# What a nanobody needs on the helical face of an arsenate reductase-related protein

The surface this nanobody covers is mostly helical, with a strand residue and a couple of loop residues at its edges. It has small greasy patches, a histidine, a threonine and a lot of negative charge. The target is an arsenate reductase-related protein from Alicyclobacillus, possibly one domain of a longer chain. Every structure here is a prediction, and the binding verdicts were computed from those predicted interfaces, not measured at the bench.

Target sequence: MYSLYHLYGYRRCSTCRNAQAFLERLGADVSFHDIVEHPPDVATLHTWLEAVGGDIRSLVNTRGEVYRRRGLKEVAWPVDTWLEEMHRDGKLIRRPVLVTPSERVIVGFDEAAYRDAVAEEQAP

Starting nanobody: EVQLVESGGGVVQPGGSLRLSCAASGSTSSIKLMAWYRQAPGKQRELVALIFSSGKTHSADSVKGRFTISRVNAKDTVYLQMNSLRPEDTALYYCYMLIKEDGRYRRYWGQGTLVTVSS

Backbone model:
């Protein structure tokens, strides 16, 4: 059985494609999940939020067109509302999100973090 | 080491009620999230309801007003009260918990409890 990495992103996002290619060059077996076609459920998003330290802003795509068009800089939503809105529209989710076989969560494409994560999974 | 034990499933007529329960055994760590998922034959597993650590709840639109999730923190137990059951609620219901252990978050799933709604 292969140790499977899960990469969540948007297939039209070049950073997401670069992240997948980078992982594959490191020898990782990657399953890609399109967050616009199949937005993660609220429990999954909450799981990611806890894994990255609980700051909702680390999961929000604040540079995206949906965020700007909806004026979301001005809202003061509680965390549960943010998670519900991300499930309704995956374009609000910062991408890519890597979930390793040991369930480490890395938001954004960071080559050093990816190298460290793959090395950690290969350690005896 | 941590095991989730569901109970409360069964066969019920449309319009009936069931209460599911799920307890975490062997856990000495902080439970961050409790939820119920379900999977009907031939369908993808879907979130039914979750309860945040704040006590706030979220339910799928298909069950809002009919299902209520709750927890008893001292017992590491989550419940799903299911009212006004319909044939489309027939599914295997899974307990899910996110638990912080040794500085890491681990996802735990129960084995499932079957709910059948039939006339």

Numbering runs sequentially along each chain. On the target, Val42, Ala43, His46, Thr47, Glu50 and Ala51 form the central helical patch, with Asp80, Glu84, Glu103 and Glu120 as acids around it. In the starting model, the binder's CDR1 and CDR2 covered Ala43, His46, Asp80 and Glu84, while CDR3 reached Thr47, Glu50, Glu103 and Glu120. Each variant below was built on the reference, meaning the best design so far.

## Leu50→Tyr, Phe52→Ser and Arg107→Ser

Leu50→Tyr, Phe52→Ser and Arg107→Ser together: a much worse binder, by prediction. In the reference, CDR2 residue Leu50 sat against Val42 and Ala43, and its neighbor Phe52 against His46, Asp80 and Leu83. In CDR3, Arg107 paired its charge with Glu103 and lay along Thr47. The model gave no dependable placement for the variant, so its new contacts can't be read. Serine is too small and polar to replace Phe52's greasy surface, which may have contributed, but three mutations at once leave the blame shared. The reference stayed as it was.

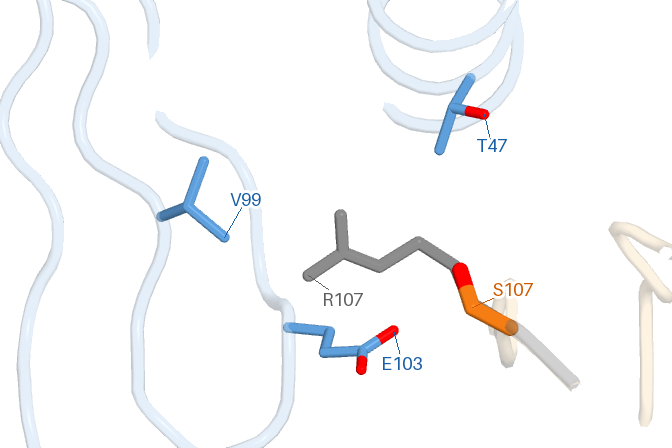
Arg107→Ser laid onto the earlier design's pose, with the old side chain in gray, the new one in orange and target residues Thr47, Val99 and Glu103 in blue. The close-ups each come from a single predicted structure, whose polar contacts are dashed; the text counts only contacts that most of the models share.

## Lys56→Pro, Tyr96→Ser and Arg107→His

The variant with Lys56→Pro, Tyr96→Ser and Arg107→His was predicted to engage the target far less strongly than the reference did. Lys56, in CDR2, had a salt bridge with Asp80, and Tyr96, in CDR3, a hydrogen bond to Thr47. Arg107 was the partner of Glu103. Proline carries no charge, so the Asp80 pairing could not survive, a likely part of the loss. The variant's pose was too uncertain to say more, or to separate the three. The starting design remained the reference.

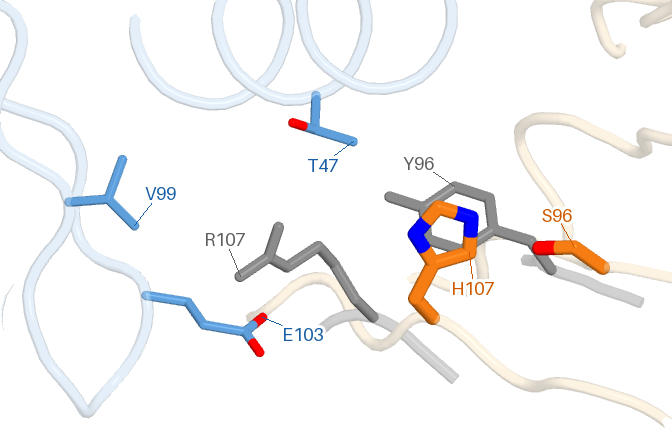
Arg107→His and Tyr96→Ser, shown with target residues Thr47, Val99 and Glu103.

## Leu98→Ile and Arg107→Tyr

Basically, Leu98→Ile plus Arg107→Tyr pushed predicted binding sharply downward. Leu98, in CDR3, had rested on Thr47 and Glu50. Isoleucine is similarly greasy but shaped differently, while tyrosine at 107 gives up the positive charge that faced Glu103. That lost charge is a plausible cause, though the pair was never split here and the model settled on no reliable pose. The reference did not change.

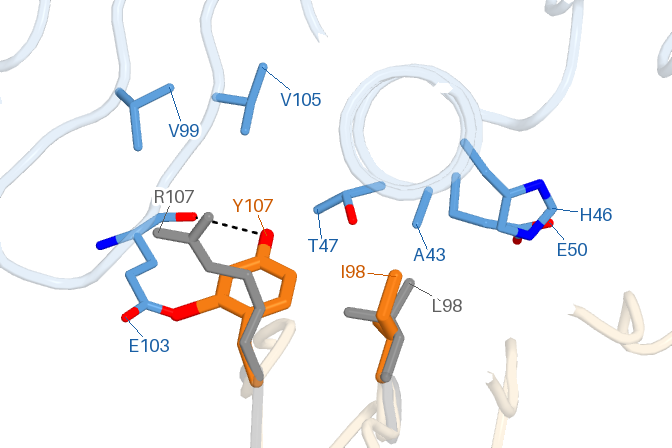
Leu98→Ile and Arg107→Tyr, shown with target residues including Thr47, Glu50 and Glu103.

## Leu33→Tyr and Arg107→His

Once Leu33→Tyr and Arg107→His were introduced, the binder became a far weaker one in the predictions. Leu33, in CDR1, had nestled against Ala43 and His46. Tyrosine is much bulkier and may not have fitted there, but Arg107→His came along with it, and the new interface wasn't modelled with any confidence. The starting design was kept again.

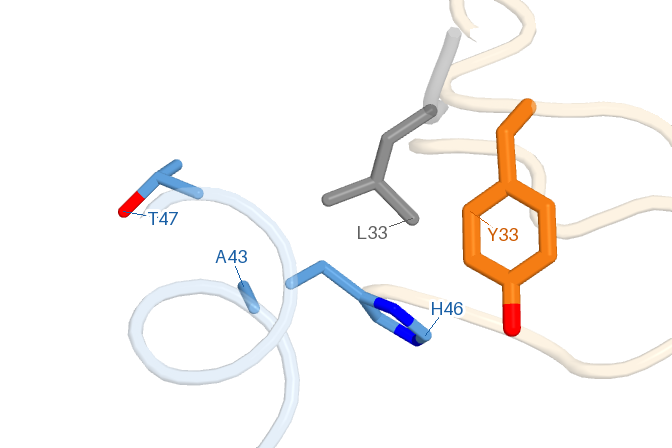
Leu33→Tyr, shown with target residues Ala43, His46 and Thr47.

## Arg107→Lys

Arg107→Lys: essentially no change in predicted binding. This mutation was made alone. Lysine kept the salt bridge with the target's Glu103 but lost the packing that arginine had on Thr47 and Glu103. The likely reason for the even result is that the positive charge was preserved. With no gain, the reference kept its arginine.

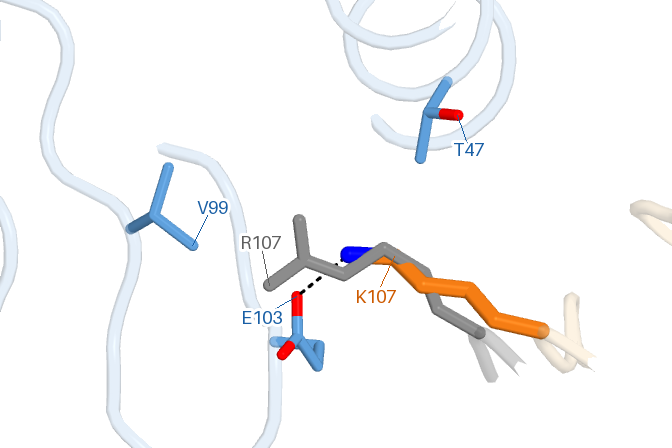
Arg107→Lys, shown with target residues Thr47, Val99 and Glu103.

## Arg107→Ala

The Arg107→Ala variant was predicted to engage the target much less strongly than the reference did. This was another single mutation, so the drop belongs to position 107. Alanine is short and neutral, and its side chain can neither pair with Glu103 nor hydrogen-bond to it, which probably explains the result. The variant's own pose was unreliable. Arg107 stayed in the reference.

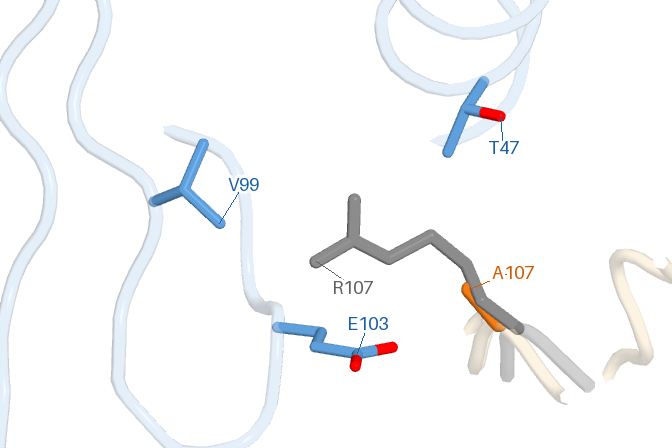
Arg107→Ala, shown with target residues Thr47, Val99 and Glu103.

## Lys32→Arg, Leu98→Met and Arg106→Thr

Basically, Lys32→Arg, Leu98→Met and Arg106→Thr together pushed predicted binding downward. On paper the contacts looked fine. CDR1 residue 32, which had only grazed His46 as lysine, formed a salt bridge with Glu50 as arginine, and Met98 still covered Thr47 and Glu50. In CDR3, Arg106 had made only slight contact with Glu103, and Thr106 made none that lasted. These contacts don't explain the loss, and the three mutations can't be told apart. The reference was unchanged.

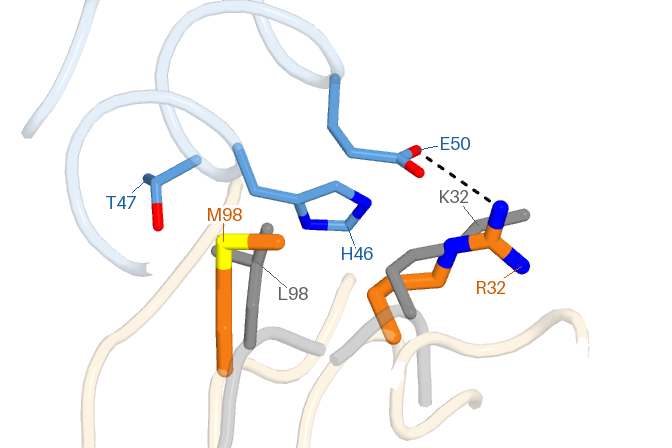
Lys32→Arg and Leu98→Met, shown with target residues His46, Thr47 and Glu50.

## Lys32→Phe

Once Lys32→Phe was introduced, the binder became a far weaker one by prediction. Lys32 had made only a glancing contact with His46, so its contacts alone don't account for so large a drop. One possible reason is that phenylalanine removes a positive charge from a neighborhood that includes Glu50. No trustworthy pose was available to test that idea. Lys32 was retained.

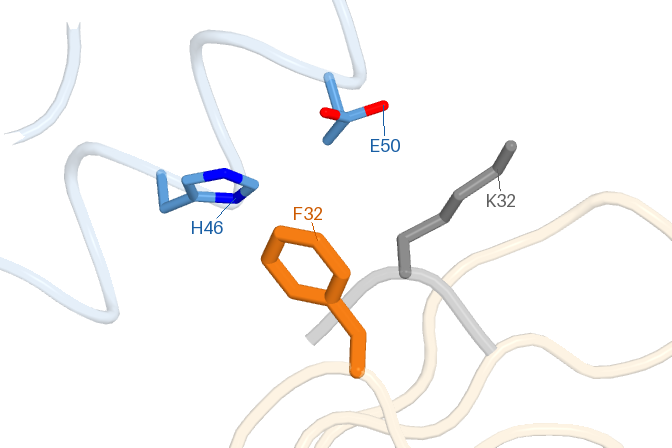
Lys32→Phe, shown with target residues His46 and Glu50.

## Tyr96→Leu

Tyr96→Leu: a better binder, by prediction. Yet this single CDR3 mutation gave up the hydrogen bond to Thr47, and Leu96 made no steady contact with the target. Some packing by Leu47 and Phe52 also went. One change may have helped: binder Lys64 no longer sat close to the target's Arg88, which has the same charge. Otherwise the contacts leave the gain unexplained. Leu96 was carried into the new reference.

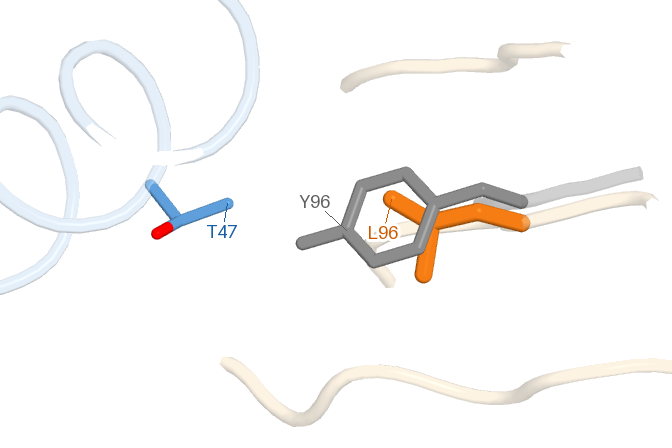
Tyr96→Leu, shown with target residue Thr47.

## Phe52→Tyr

The Phe52→Tyr variant was predicted to engage the target less strongly than the new reference did. Tyr52 still lay against His46, just as Phe52 had. The added hydroxyl found no partner on the target, and a polar group without one may cost binding. Elsewhere, Arg104 lost its hydrogen bond to Ser102. Phe52 stayed for now.

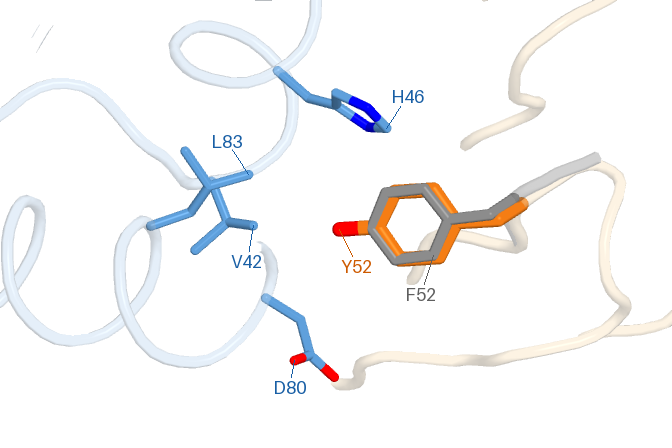
Phe52→Tyr, shown with target residues Val42, His46, Asp80 and Leu83.

## Lys32→Asn, Arg104→Asp and Arg107→His

Basically, Lys32→Asn, Arg104→Asp and Arg107→His pushed predicted binding steeply downward. In the reference, Lys32 lay along Glu50, CDR3 residue Arg104 had a salt bridge with Glu120, and Arg107 had one with Glu103. Aspartate at 104 would put a negative charge where a positive one had faced a glutamate, so repulsion is a reasonable suspect. The combination hides each mutation's share, and the modelled pose was not dependable. The reference held.

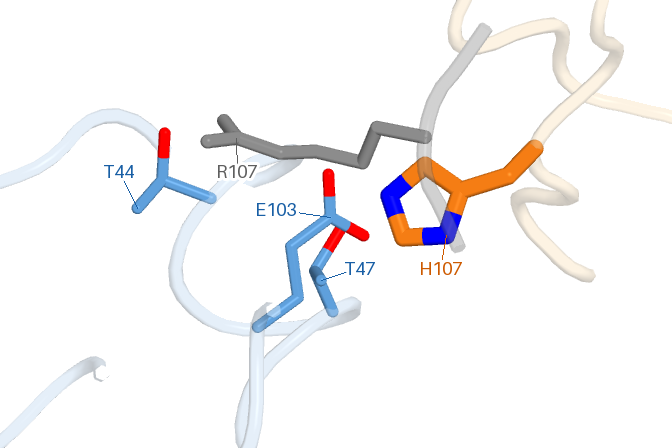
Arg107→His, shown with target residues Thr44, Thr47 and Glu103.

## Leu98→Phe and Arg107→Lys

Once Leu98→Phe and Arg107→Lys were introduced, the binder became a tighter one by prediction. Phe98 covered the same Thr47 and Glu50 as leucine had. Lys107 kept packing on Thr47 and Glu103 but lost both the salt bridge and the backbone hydrogen bond to Glu103. Nearby, the side chain of Tyr105 gained a hydrogen bond to the backbone of Glu50, plus packing on Ala51. Phenylalanine's larger surface may be the helpful part, since Arg107→Lys alone had been neutral in the starting design, but the pair was not separated here. Both mutations joined the reference.

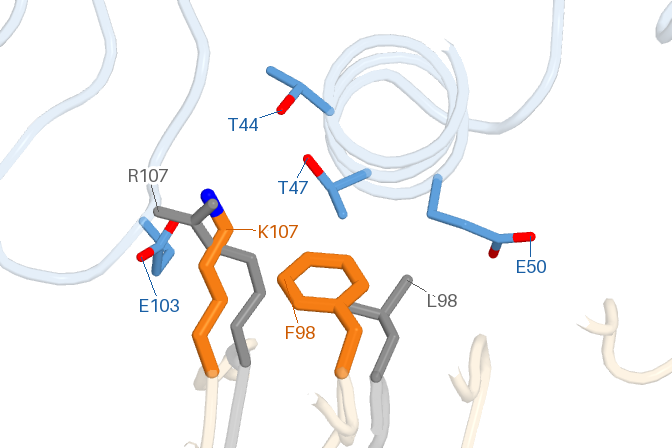
Leu98→Phe and Arg107→Lys, shown with target residues Thr44, Thr47, Glu50 and Glu103.

## Leu50→Phe, Phe52→Leu and Tyr105→Arg

Leu50→Phe, Phe52→Leu and Tyr105→Arg together: a worse binder, by prediction. That came despite some apparent gains. Phe50 reached His46 as well as Val42 and Ala43, and Arg105 added a salt bridge with Glu50. Leu52 still touched His46. Against that, Leu33 lost its packing on His46, and His58 lost its contacts with Glu84. Those losses may have outweighed the new charge pair, but which mutation caused them is unclear. None was kept.

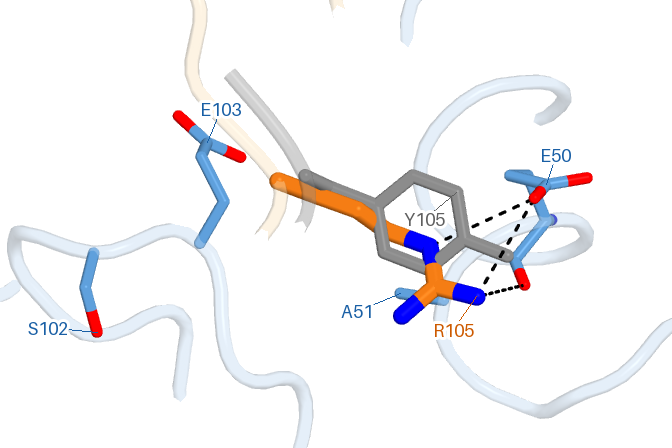
Tyr105→Arg, shown with target residues Glu50, Ala51, Ser102 and Glu103.

## Phe98→Tyr and Arg106→Gln

The variant with Phe98→Tyr and Arg106→Gln was predicted to engage the target about as strongly as the reference did. Tyr98 kept its packing on Thr47 and Glu50, and its side chain added a hydrogen bond to the backbone of Thr47. Residue 106 had no steady target contact before or after. The extra bond may simply have been offset by the cost of burying a polar hydroxyl. The reference kept Phe98 and Arg106.

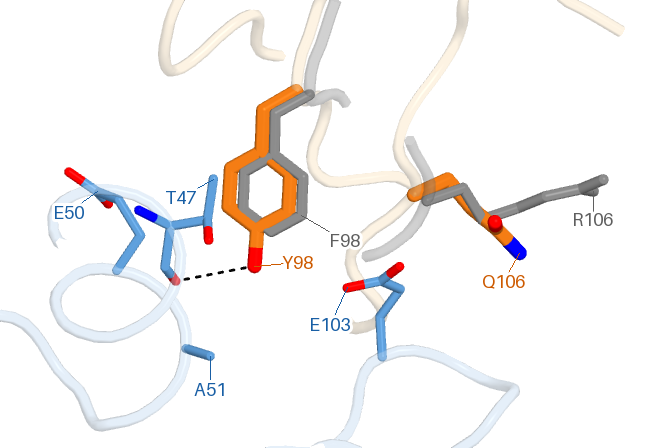
Phe98→Tyr and Arg106→Gln, shown with target residues Thr47, Glu50, Ala51 and Glu103.

## Phe52→Leu

Basically, Phe52→Leu pushed predicted binding upward. Leu52 touched the same His46 that Phe52 had, with a smaller side chain that stayed greasy. Around it, Lys32 gained a salt bridge with Glu50, Tyr105 a hydrogen bond to Glu50, and Phe98 packing on Glu103. Perhaps the smaller residue let the neighbors settle better. Since this mutation was made alone, it also suggests that Leu50→Phe, Tyr105→Arg or both were the trouble in the earlier trio. Leu52 entered the reference.

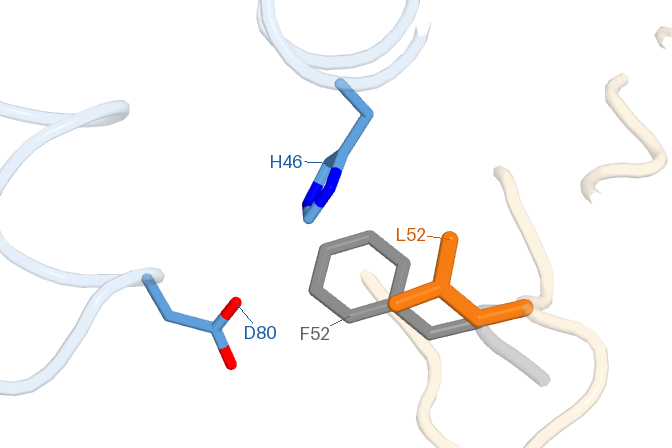
Phe52→Leu, shown with target residues His46 and Asp80.

## Lys56→Tyr and His58→Met

Once Lys56→Tyr and His58→Met were introduced, the binder became a weaker one by prediction. Both positions are in CDR2. Tyr56 still lay on Asp80 but could not form lysine's salt bridge, and Met58 kept Val42 while losing Glu84. The likely reason is that neutral side chains suit these two acids less well, though the two losses weren't tested apart. The reference kept Lys56 and His58.

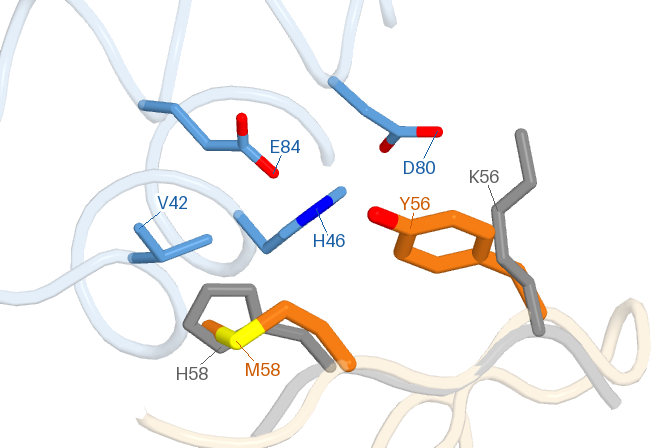
Lys56→Tyr and His58→Met, shown with target residues Val42, His46, Asp80 and Glu84.

## Phe98→Tyr, Tyr105→Phe and Lys107→Thr

Phe98→Tyr, Tyr105→Phe and Lys107→Thr together: a better binder, by prediction. Tyr98 again bonded through its side chain to the backbone of Thr47 while covering Thr47 and Glu50. Phe105 gave up tyrosine's hydrogen bonds to Glu50 but kept its packing there and on Ala51. Thr107 swapped the salt bridge with Glu103 for hydrogen bonds from both its side chain and its backbone. Lys32 lost its salt bridge with Glu50. Perhaps the new hydrogen bonds more than paid for the lost ones, but no single mutation can claim the gain. All three were adopted.

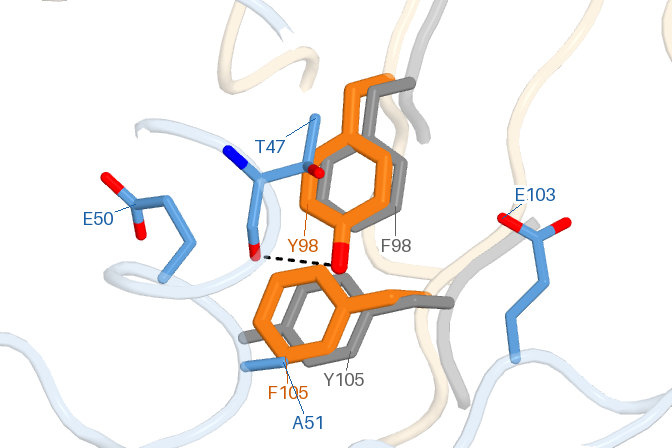
Phe98→Tyr and Tyr105→Phe, shown with target residues Thr47, Glu50, Ala51 and Glu103.

## The best design overall

That last variant was the best of the series, predicted to bind far more strongly than the starting design. It differs from the start by Phe52→Leu, Tyr96→Leu, Leu98→Tyr, Tyr105→Phe and Arg107→Thr.

Final nanobody: EVQLVESGGGVVQPGGSLRLSCAASGSTSSIKLMAWYRQAPGKQRELVALILSSGKTHSADSVKGRFTISRVNAKDTVYLQMNSLRPEDTALYYCLMYIKEDGRFRTYWGQGTLVTVSS

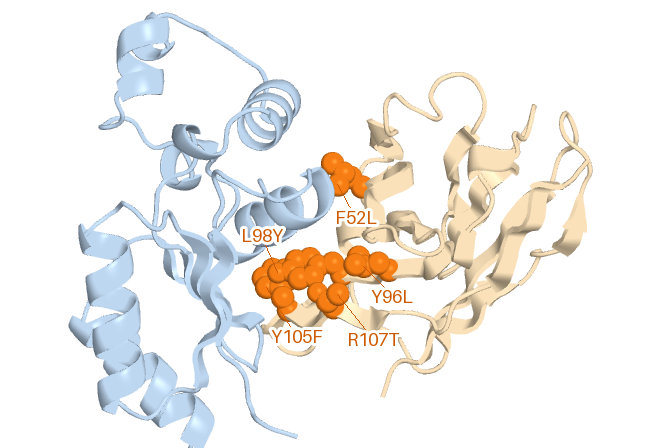
The whole final complex, with the target in pale blue, the binder in pale orange and the side chains that differ from the start as orange spheres.

## What this target wants from a binder

The predictions favor greasy side chains over the helical patch and polar or positive ones facing the acids around it. In CDR2, position 52 favored leucine over phenylalanine, and phenylalanine over tyrosine, all against His46. Leu33 and Leu50 cover Ala43 and its neighbors, and larger aromatics there appeared only in losing combinations.

In CDR3, position 98 leans toward a large aromatic over Thr47 and Glu50, although phenylalanine and tyrosine were only tried alongside other mutations. Phe105 belongs to the best design, again as part of a group. Leucine beat tyrosine at 96, for reasons the contacts don't show.

Position 107 needs a side chain that can answer Glu103. Arginine and lysine were equivalent in the starting design, threonine worked within the final trio, and alanine alone was badly unfavorable. Histidine there appeared only in combinations that did badly.

Keeping Lys32 near Glu50, Lys56 opposite Asp80, His58 by Glu84 and Arg104 opposite Glu120 also looks sensible. Only Lys32→Phe was tested alone among these, so the case for the other three is weaker. What to avoid, on these predictions, is stripping away the groups that face the acids, or assuming that one extra contact means a better binder: Arg105 gained a salt bridge in a variant that still lost ground.